Side chain choices in a minibinder for a thiamine-binding protein domain

The target is thiamine-binding protein domain-containing protein.

Target sequence: MLIAFSVAPSLAADDTGSVSDAVARAITVVRESGLPHRTDAMFTTVEGEWDECLAVVKRCCDVLAEASPRVSLVLKADIRPGFSGELDGKLERLEAAIERQRSGPAPA

Starting minibinder sequence: SNNVDQPVPLPKPGETVPITFDQLFAAVDHYGKKYGMIITLEVDGDEAKIYANGRLVARYRLVN

Predicted structure:
Amino acid sequence: MLIAFSVAPSLAADDTGSVSDAVARAITVVRESGLPHRTDAMFTTVEGEWDECLAVVKRCCDVLAEASPRVSLVLKADIRPGFSGELDGKLERLEAAIERQRSGPAPA
Amino acid sequence: SNNVDQPVPLPKPGETVPITFDQLFAAVDHYGKKYGMIITLEVDGDEAKIYANGRLVARYRLVN
């Protein structure tokens, strides 16, 4: 299953420079988790079991809370029990479809 | 029924309930396992909102 999330120090941050350091620490939490993940311009997406993904997001929030009195969080979870590989699944399905067009069954 | 520990109290419609940060993640876990599909959490300052499939299902105020 997937959780996409974005965390930031909220209001009352001491200065703008400390915001970047806090975000870098949260990214390190994701990398140390060992979960499959991707980061785009706005969000980090983690894949794993529900409890594993939630724990990573919570840890990121805890790390930011050490540097800021408040944390801003947006989280979207796509909960699909028994599903895995969704982080790469869209890309893999696309690549498989391209390969079928080149070497698979002829189009009808 | 759930196979997890007892969840945090569910707010009534229009109600804002005090919650700790640890309890907030327990609430997200509860709603995620109960409703499935798409769960959204928004935390801004001391306000937290949980949406299930686009519908606001819980509103909390973060406390220590």

Every structure and binding effect described here is a computational prediction, not a measurement.

What does G32I do to the design? The binder's G32 sits in its first helix, in light contact with the target's W50 and I79. Prediction: the replacement is computed to be strongly unfavorable, and the starting design remains the parent sequence. The variant cannot be placed reliably on the target. Glycine has no side chain, so it may let the helix approach more closely than a branched isoleucine allows.

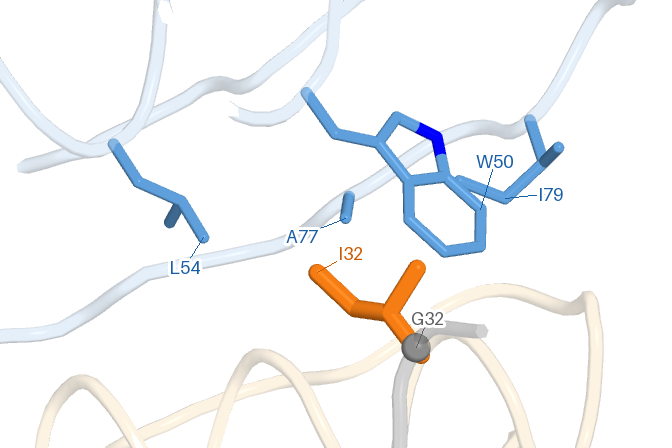
G32I with target residues W50, L54, A77 and I79, showing the old residue in gray, the new side chain in orange and the target's residues in blue. In every panel, a dashed line is a polar contact in that particular model; the text goes by what most predictions agree on, which may be fewer bonds.

How does L41F fare in the binder's second strand? L41 rests against the target's L73 and L75 and forms a backbone hydrogen bond with L75. Prediction: this variant is also computed to be strongly unfavorable. No dependable binding arrangement emerges. Phenylalanine is hydrophobic like leucine, so the likely trouble is fitting a larger, rigid ring into this space.

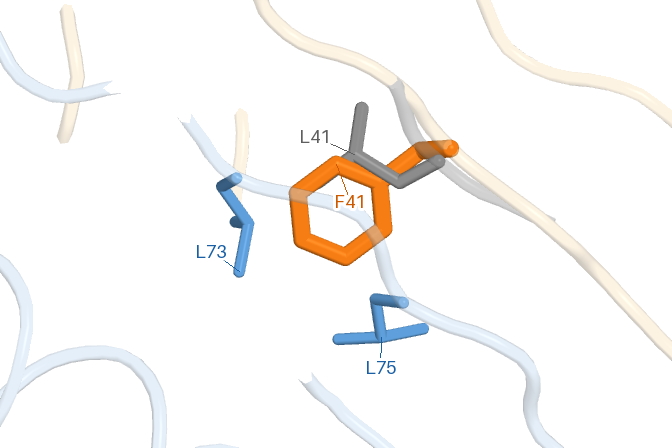
L41F laid onto the earlier design's pose, with target residues L73 and L75.

What happens with G36V, in a binder loop where glycine just grazes the target's I79? Prediction: valine is computed to be unfavorable. It makes the same faint contact, while the binder's D22 loses its packing against the target's K58. The contacts say little about the cause, though the loop may need a backbone shape that glycine adopts more easily.

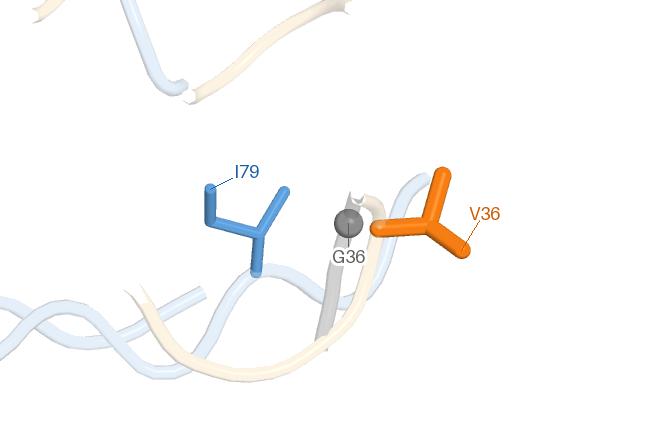
G36V beside target residue I79.

What is the effect of F25Q? From the binder's first helix, F25 lies against L54, V57 and K58 on a target helix. Prediction: the change is computed to be unfavorable. The binder adopts a different pose, with Q25 against the target's W50 and L54. A polar amide is probably a poor substitute for a ring on this largely hydrophobic patch.

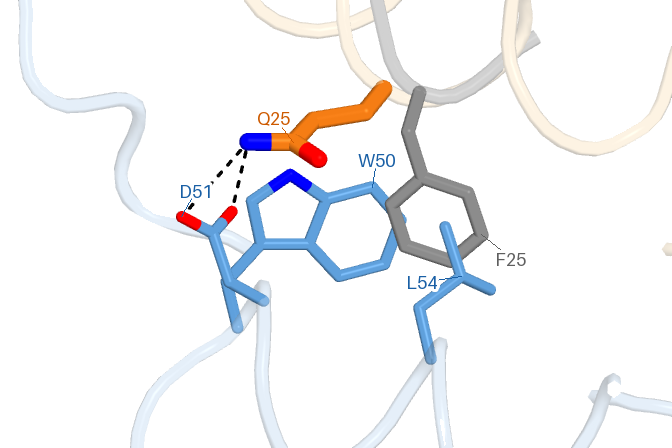
F25Q with target residues W50, D51 and L54, the old binder laid onto the new pose.

How does M37R compare with the parent sequence? The binder's loop residue M37 meets the target through a backbone hydrogen bond with I79. Prediction: arginine is computed to be favorable, and M37R joins the parent sequence. R37 keeps the backbone bond, adds a salt bridge to the target's D78 and leans against its R80. These additions plausibly outweigh the repulsion between the two nearby arginines.

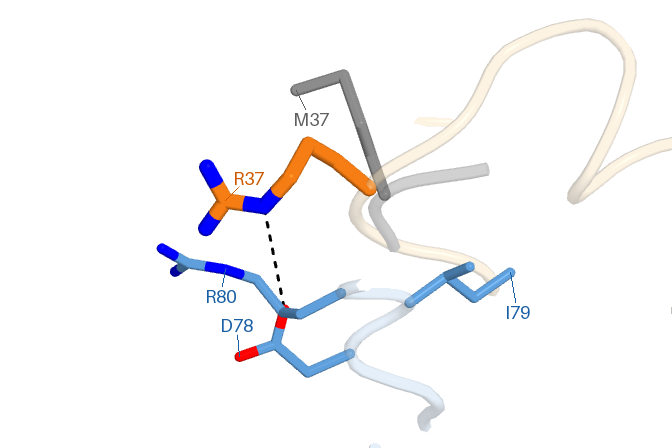
M37R with target residues D78, I79 and R80.

What does F25K do in this new parent sequence, where the binder's F25 contacts the target's L54, V57, K58 and L73? Prediction: it is computed to be strongly unfavorable. The binder moves, placing K25 against the target's W50 and D51. Binder F21 trades target C61 for L54 and binder V28 reaches target I79, but the salt bridge from D22 to target K58 and the backbone bond from R37 to I79 disappear. Losing the ring and bringing a charge to a hydrophobic patch probably drives the rearrangement.

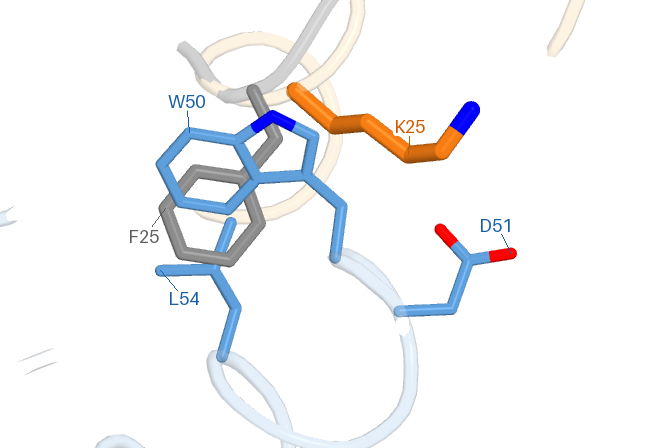
F25K with target residues W50, D51 and L54, the old binder laid onto the new pose.

What about D22Y, in the binder's first helix, where aspartate forms a salt bridge with the target's K58? Prediction: the replacement is computed to be strongly unfavorable. Y22 only brushes K58. A neutral tyrosine cannot supply the charge pairing, and its ring appears to find little packing in return.

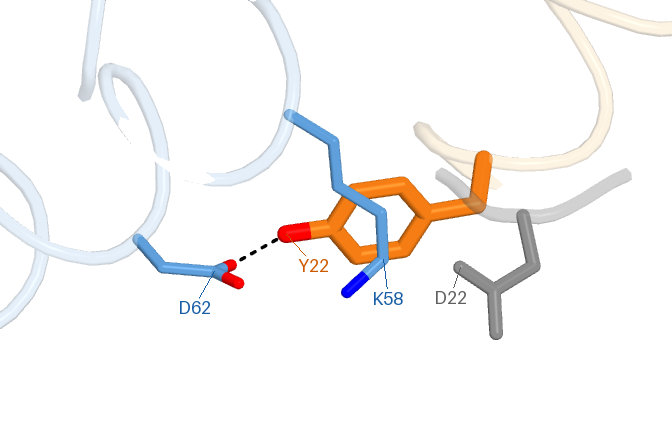
D22Y with target residues K58 and D62.

How does the design respond to L41R? In the parent sequence, the binder's L41 meets the target's L75 through both side chain packing and a backbone hydrogen bond. Prediction: arginine here is computed to be strongly unfavorable. The binder slips, leaving R41 in marginal contact with target L73. The backbone bond to target I79 passes from binder R37 to G36, and binder I38 leaves target K76 and D78 to bond with the backbone of A77. This suggests that the paired strands slide out of register when a long, charged side chain takes leucine's place.

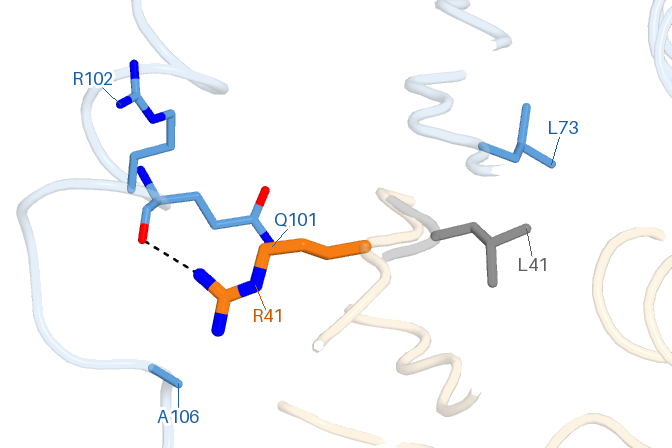
L41R with target residues L73, Q101, R102 and A106, the old binder laid onto the new pose.

What follows from F25P, which replaces the binder ring lying against the target's L54, V57, K58 and L73? Prediction: the variant is computed to be strongly unfavorable. Its position on the target is too uncertain to interpret. Proline removes the aromatic surface and lacks the backbone NH used in helical hydrogen bonding, so it may disturb both the interface and the helix.

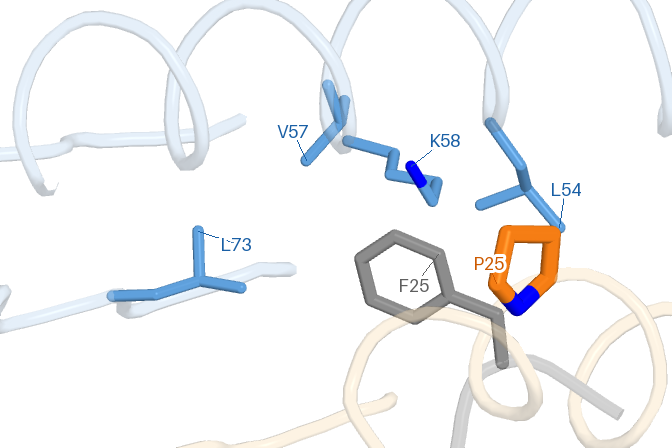
F25P with target residues L54, V57, K58 and L73.

Where does R37K stand? The binder's R37 has a salt bridge to the target's D78, a backbone bond to I79 and contact with the like-charged R80. Prediction: the exchange is computed to be roughly neutral, and the parent sequence keeps arginine. K37 retains only the backbone bond. The salt bridge is therefore probably not the whole reason arginine improves on methionine, and a long, positive side chain may simply suit this loop.

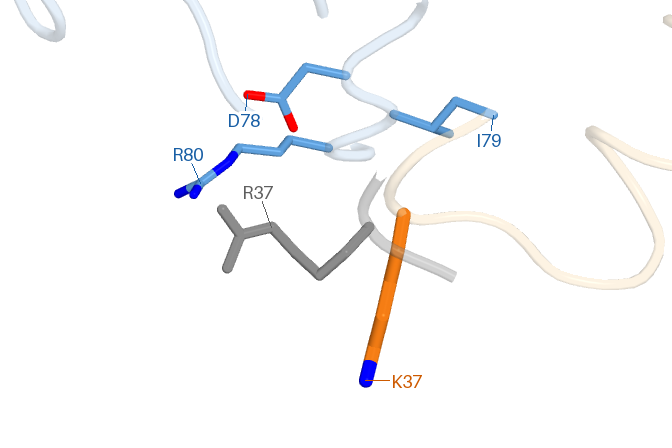
R37K with target residues D78, I79 and R80.

What does F25M make of the site where the binder's phenylalanine meets the target's L54, V57, K58 and L73? Prediction: methionine is computed to be unfavorable. Only a glancing contact with L54 remains. Hydrophobic character alone seems insufficient, perhaps because a thin, flexible chain cannot cover the patch as a flat ring does.

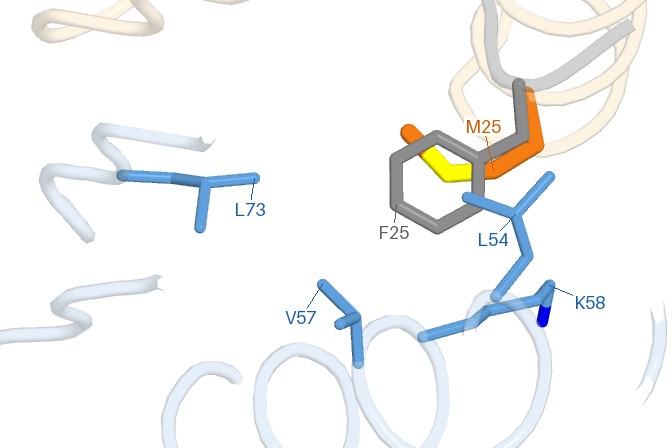
F25M with target residues L54, V57, K58 and L73.

And F25Y, which adds a hydroxyl to the binder ring that touches those same target residues? Prediction: this replacement is computed to be strongly unfavorable. Y25 keeps contact with the target's L54 but not with V57, K58 or L73. The hydroxyl may lack room or a hydrogen bond partner, preventing the ring from settling. Close chemical relatives need not be interchangeable at an interface.

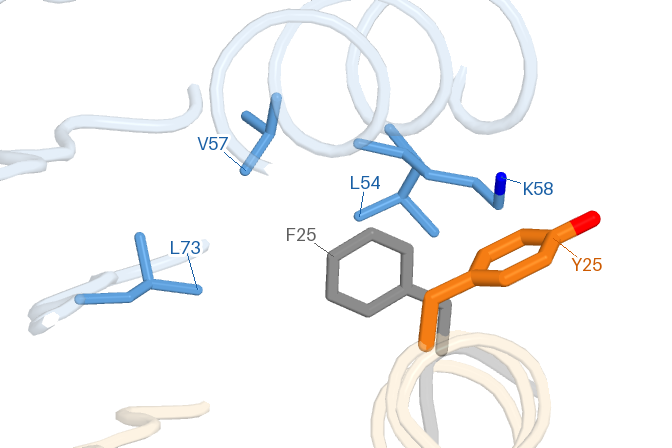
F25Y with target residues L54, V57, K58 and L73.

What comes of V4F? V4 lies in a loop near the binder's N terminus and has no consistent contact with the target. Prediction: phenylalanine is computed to be favorable, so the parent sequence now carries V4F/M37R. F4 settles against the target's L54, A55 and K58. The larger side chain likely reaches a surface that valine cannot, extending hydrophobic coverage of the helix that the binder's F25 already engages.

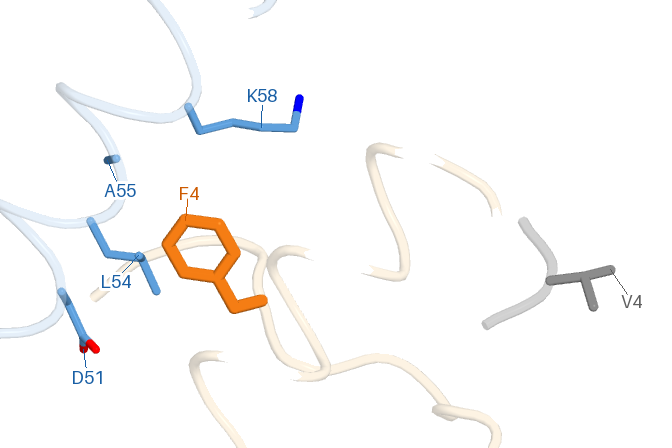
V4F with target residues D51, L54, A55 and K58, the old binder laid onto the new pose.

How does the charge reversal E42K play out? E42, in the binder's second strand, only skims the target's L73. Prediction: the variant is computed to be about neutral and is not carried forward. K42 has the same slight contact, although the binder's D22 loses its packing against target K58. Neither residue at position 42 has a charged partner on the target, which may explain the indifference.

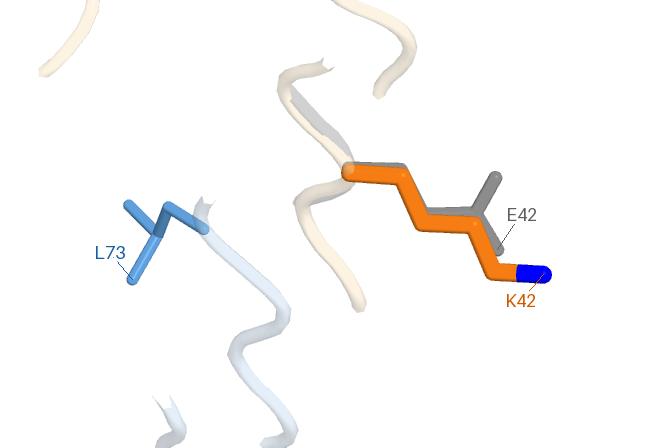
E42K beside target residue L73.

What happens with F25V, now that the binder's F25 contacts the target's L54, V57, K58, C61 and L73? Prediction: valine is computed to be strongly unfavorable. V25 reaches only L54 and K58. Elsewhere, binder F4 trades target K58 for D51 and binder F21 picks up target L73, while binder V28 loses target L54 and binder K33 loses its salt bridge to D51. Valine is probably too short to fill the site, and the adjustments around it do not appear to compensate.

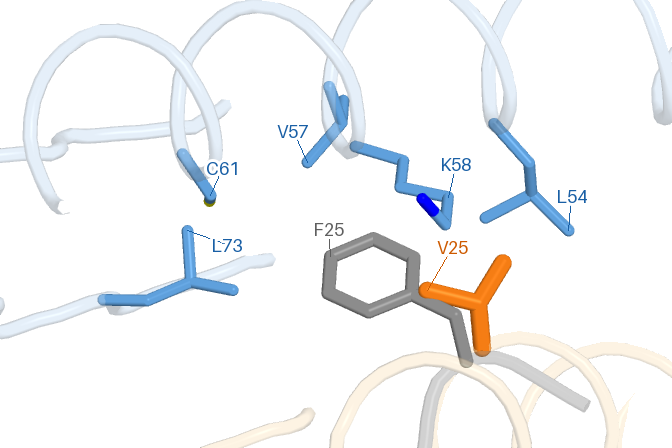
F25V with target residues L54, V57, K58, C61 and L73.

What does D29K do in the binder's first helix? D29 forms a hydrogen bond with the target's W50 and sits near its D51, which is also negative. Prediction: lysine is computed to be favorable and enters the parent sequence. K29 lies along W50 and forms a salt bridge with D51, so turning repulsion into attraction is the likely benefit. Other changes are mixed. Binder F4 gains contact with target D51 and binder D22 is no longer close to the negative target D62, but binder D5 approaches D51 and binder F25 loses target L54 and C61.

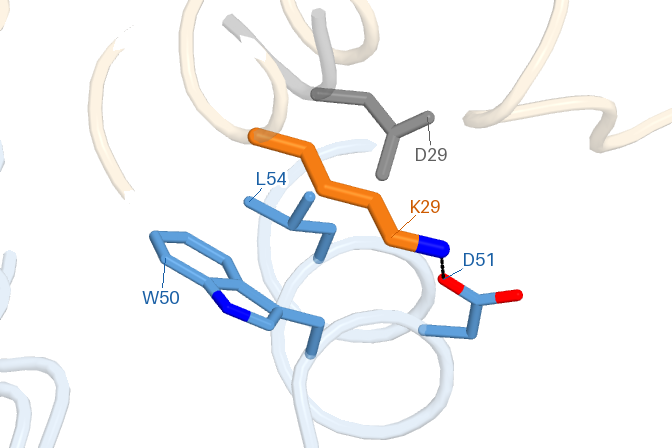
D29K with target residues W50, D51 and L54.

The best design overall is V4F/D29K/M37R. It is computed to be far more favorable than the starting minibinder, and its interface is predicted with confidence.

Final sequence: SNNFDQPVPLPKPGETVPITFDQLFAAVKHYGKKYGRIITLEVDGDEAKIYANGRLVARYRLVN

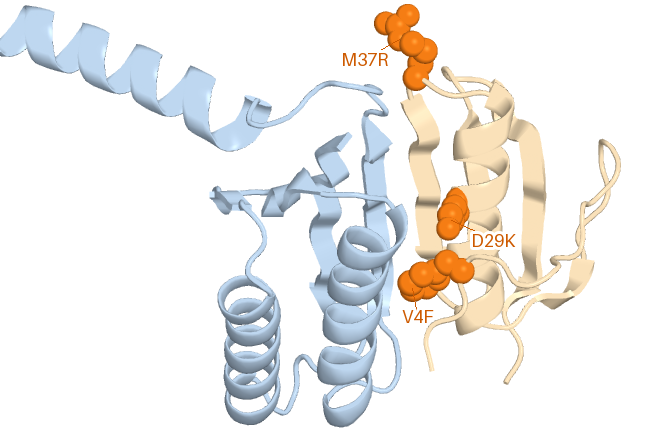
The whole final complex, with the target in pale blue, the binder in pale orange and the side chains of V4F/D29K/M37R as orange spheres.

The predictions favor a binder that pairs with the target's strand while covering the neighboring helix. Along the strand, the binder's R37, I39, L41 and V43 make backbone hydrogen bonds with the target's I79, A77, L75 and L73, respectively, and binder I38 rests against target K76 and D78. Leucine suits position 41 much better than phenylalanine or arginine. Position 37 takes arginine or lysine about equally well, and the final model retains its backbone bond without the salt bridge to target D78.

On the target's helix, the predictions favor aromatic packing bordered by complementary charges. The binder's F25 lies against target V57, K58 and L73, and it outperforms glutamine, lysine, proline, methionine, tyrosine and valine. Binder F4 adds a ring over target D51, L54, A55 and K58, while binder F21 covers target C61 and binder V28 meets target W50. Around them, the preferred charges are a negative residue at binder position 22, facing target K58, and a positive one at position 29, facing target D51.

The changes to avoid, according to these predictions, are branched side chains in place of the binder's G32 and G36, a ring or a charge at L41, loss of the acidic side chain at D22, and any of the tested departures from phenylalanine at position 25.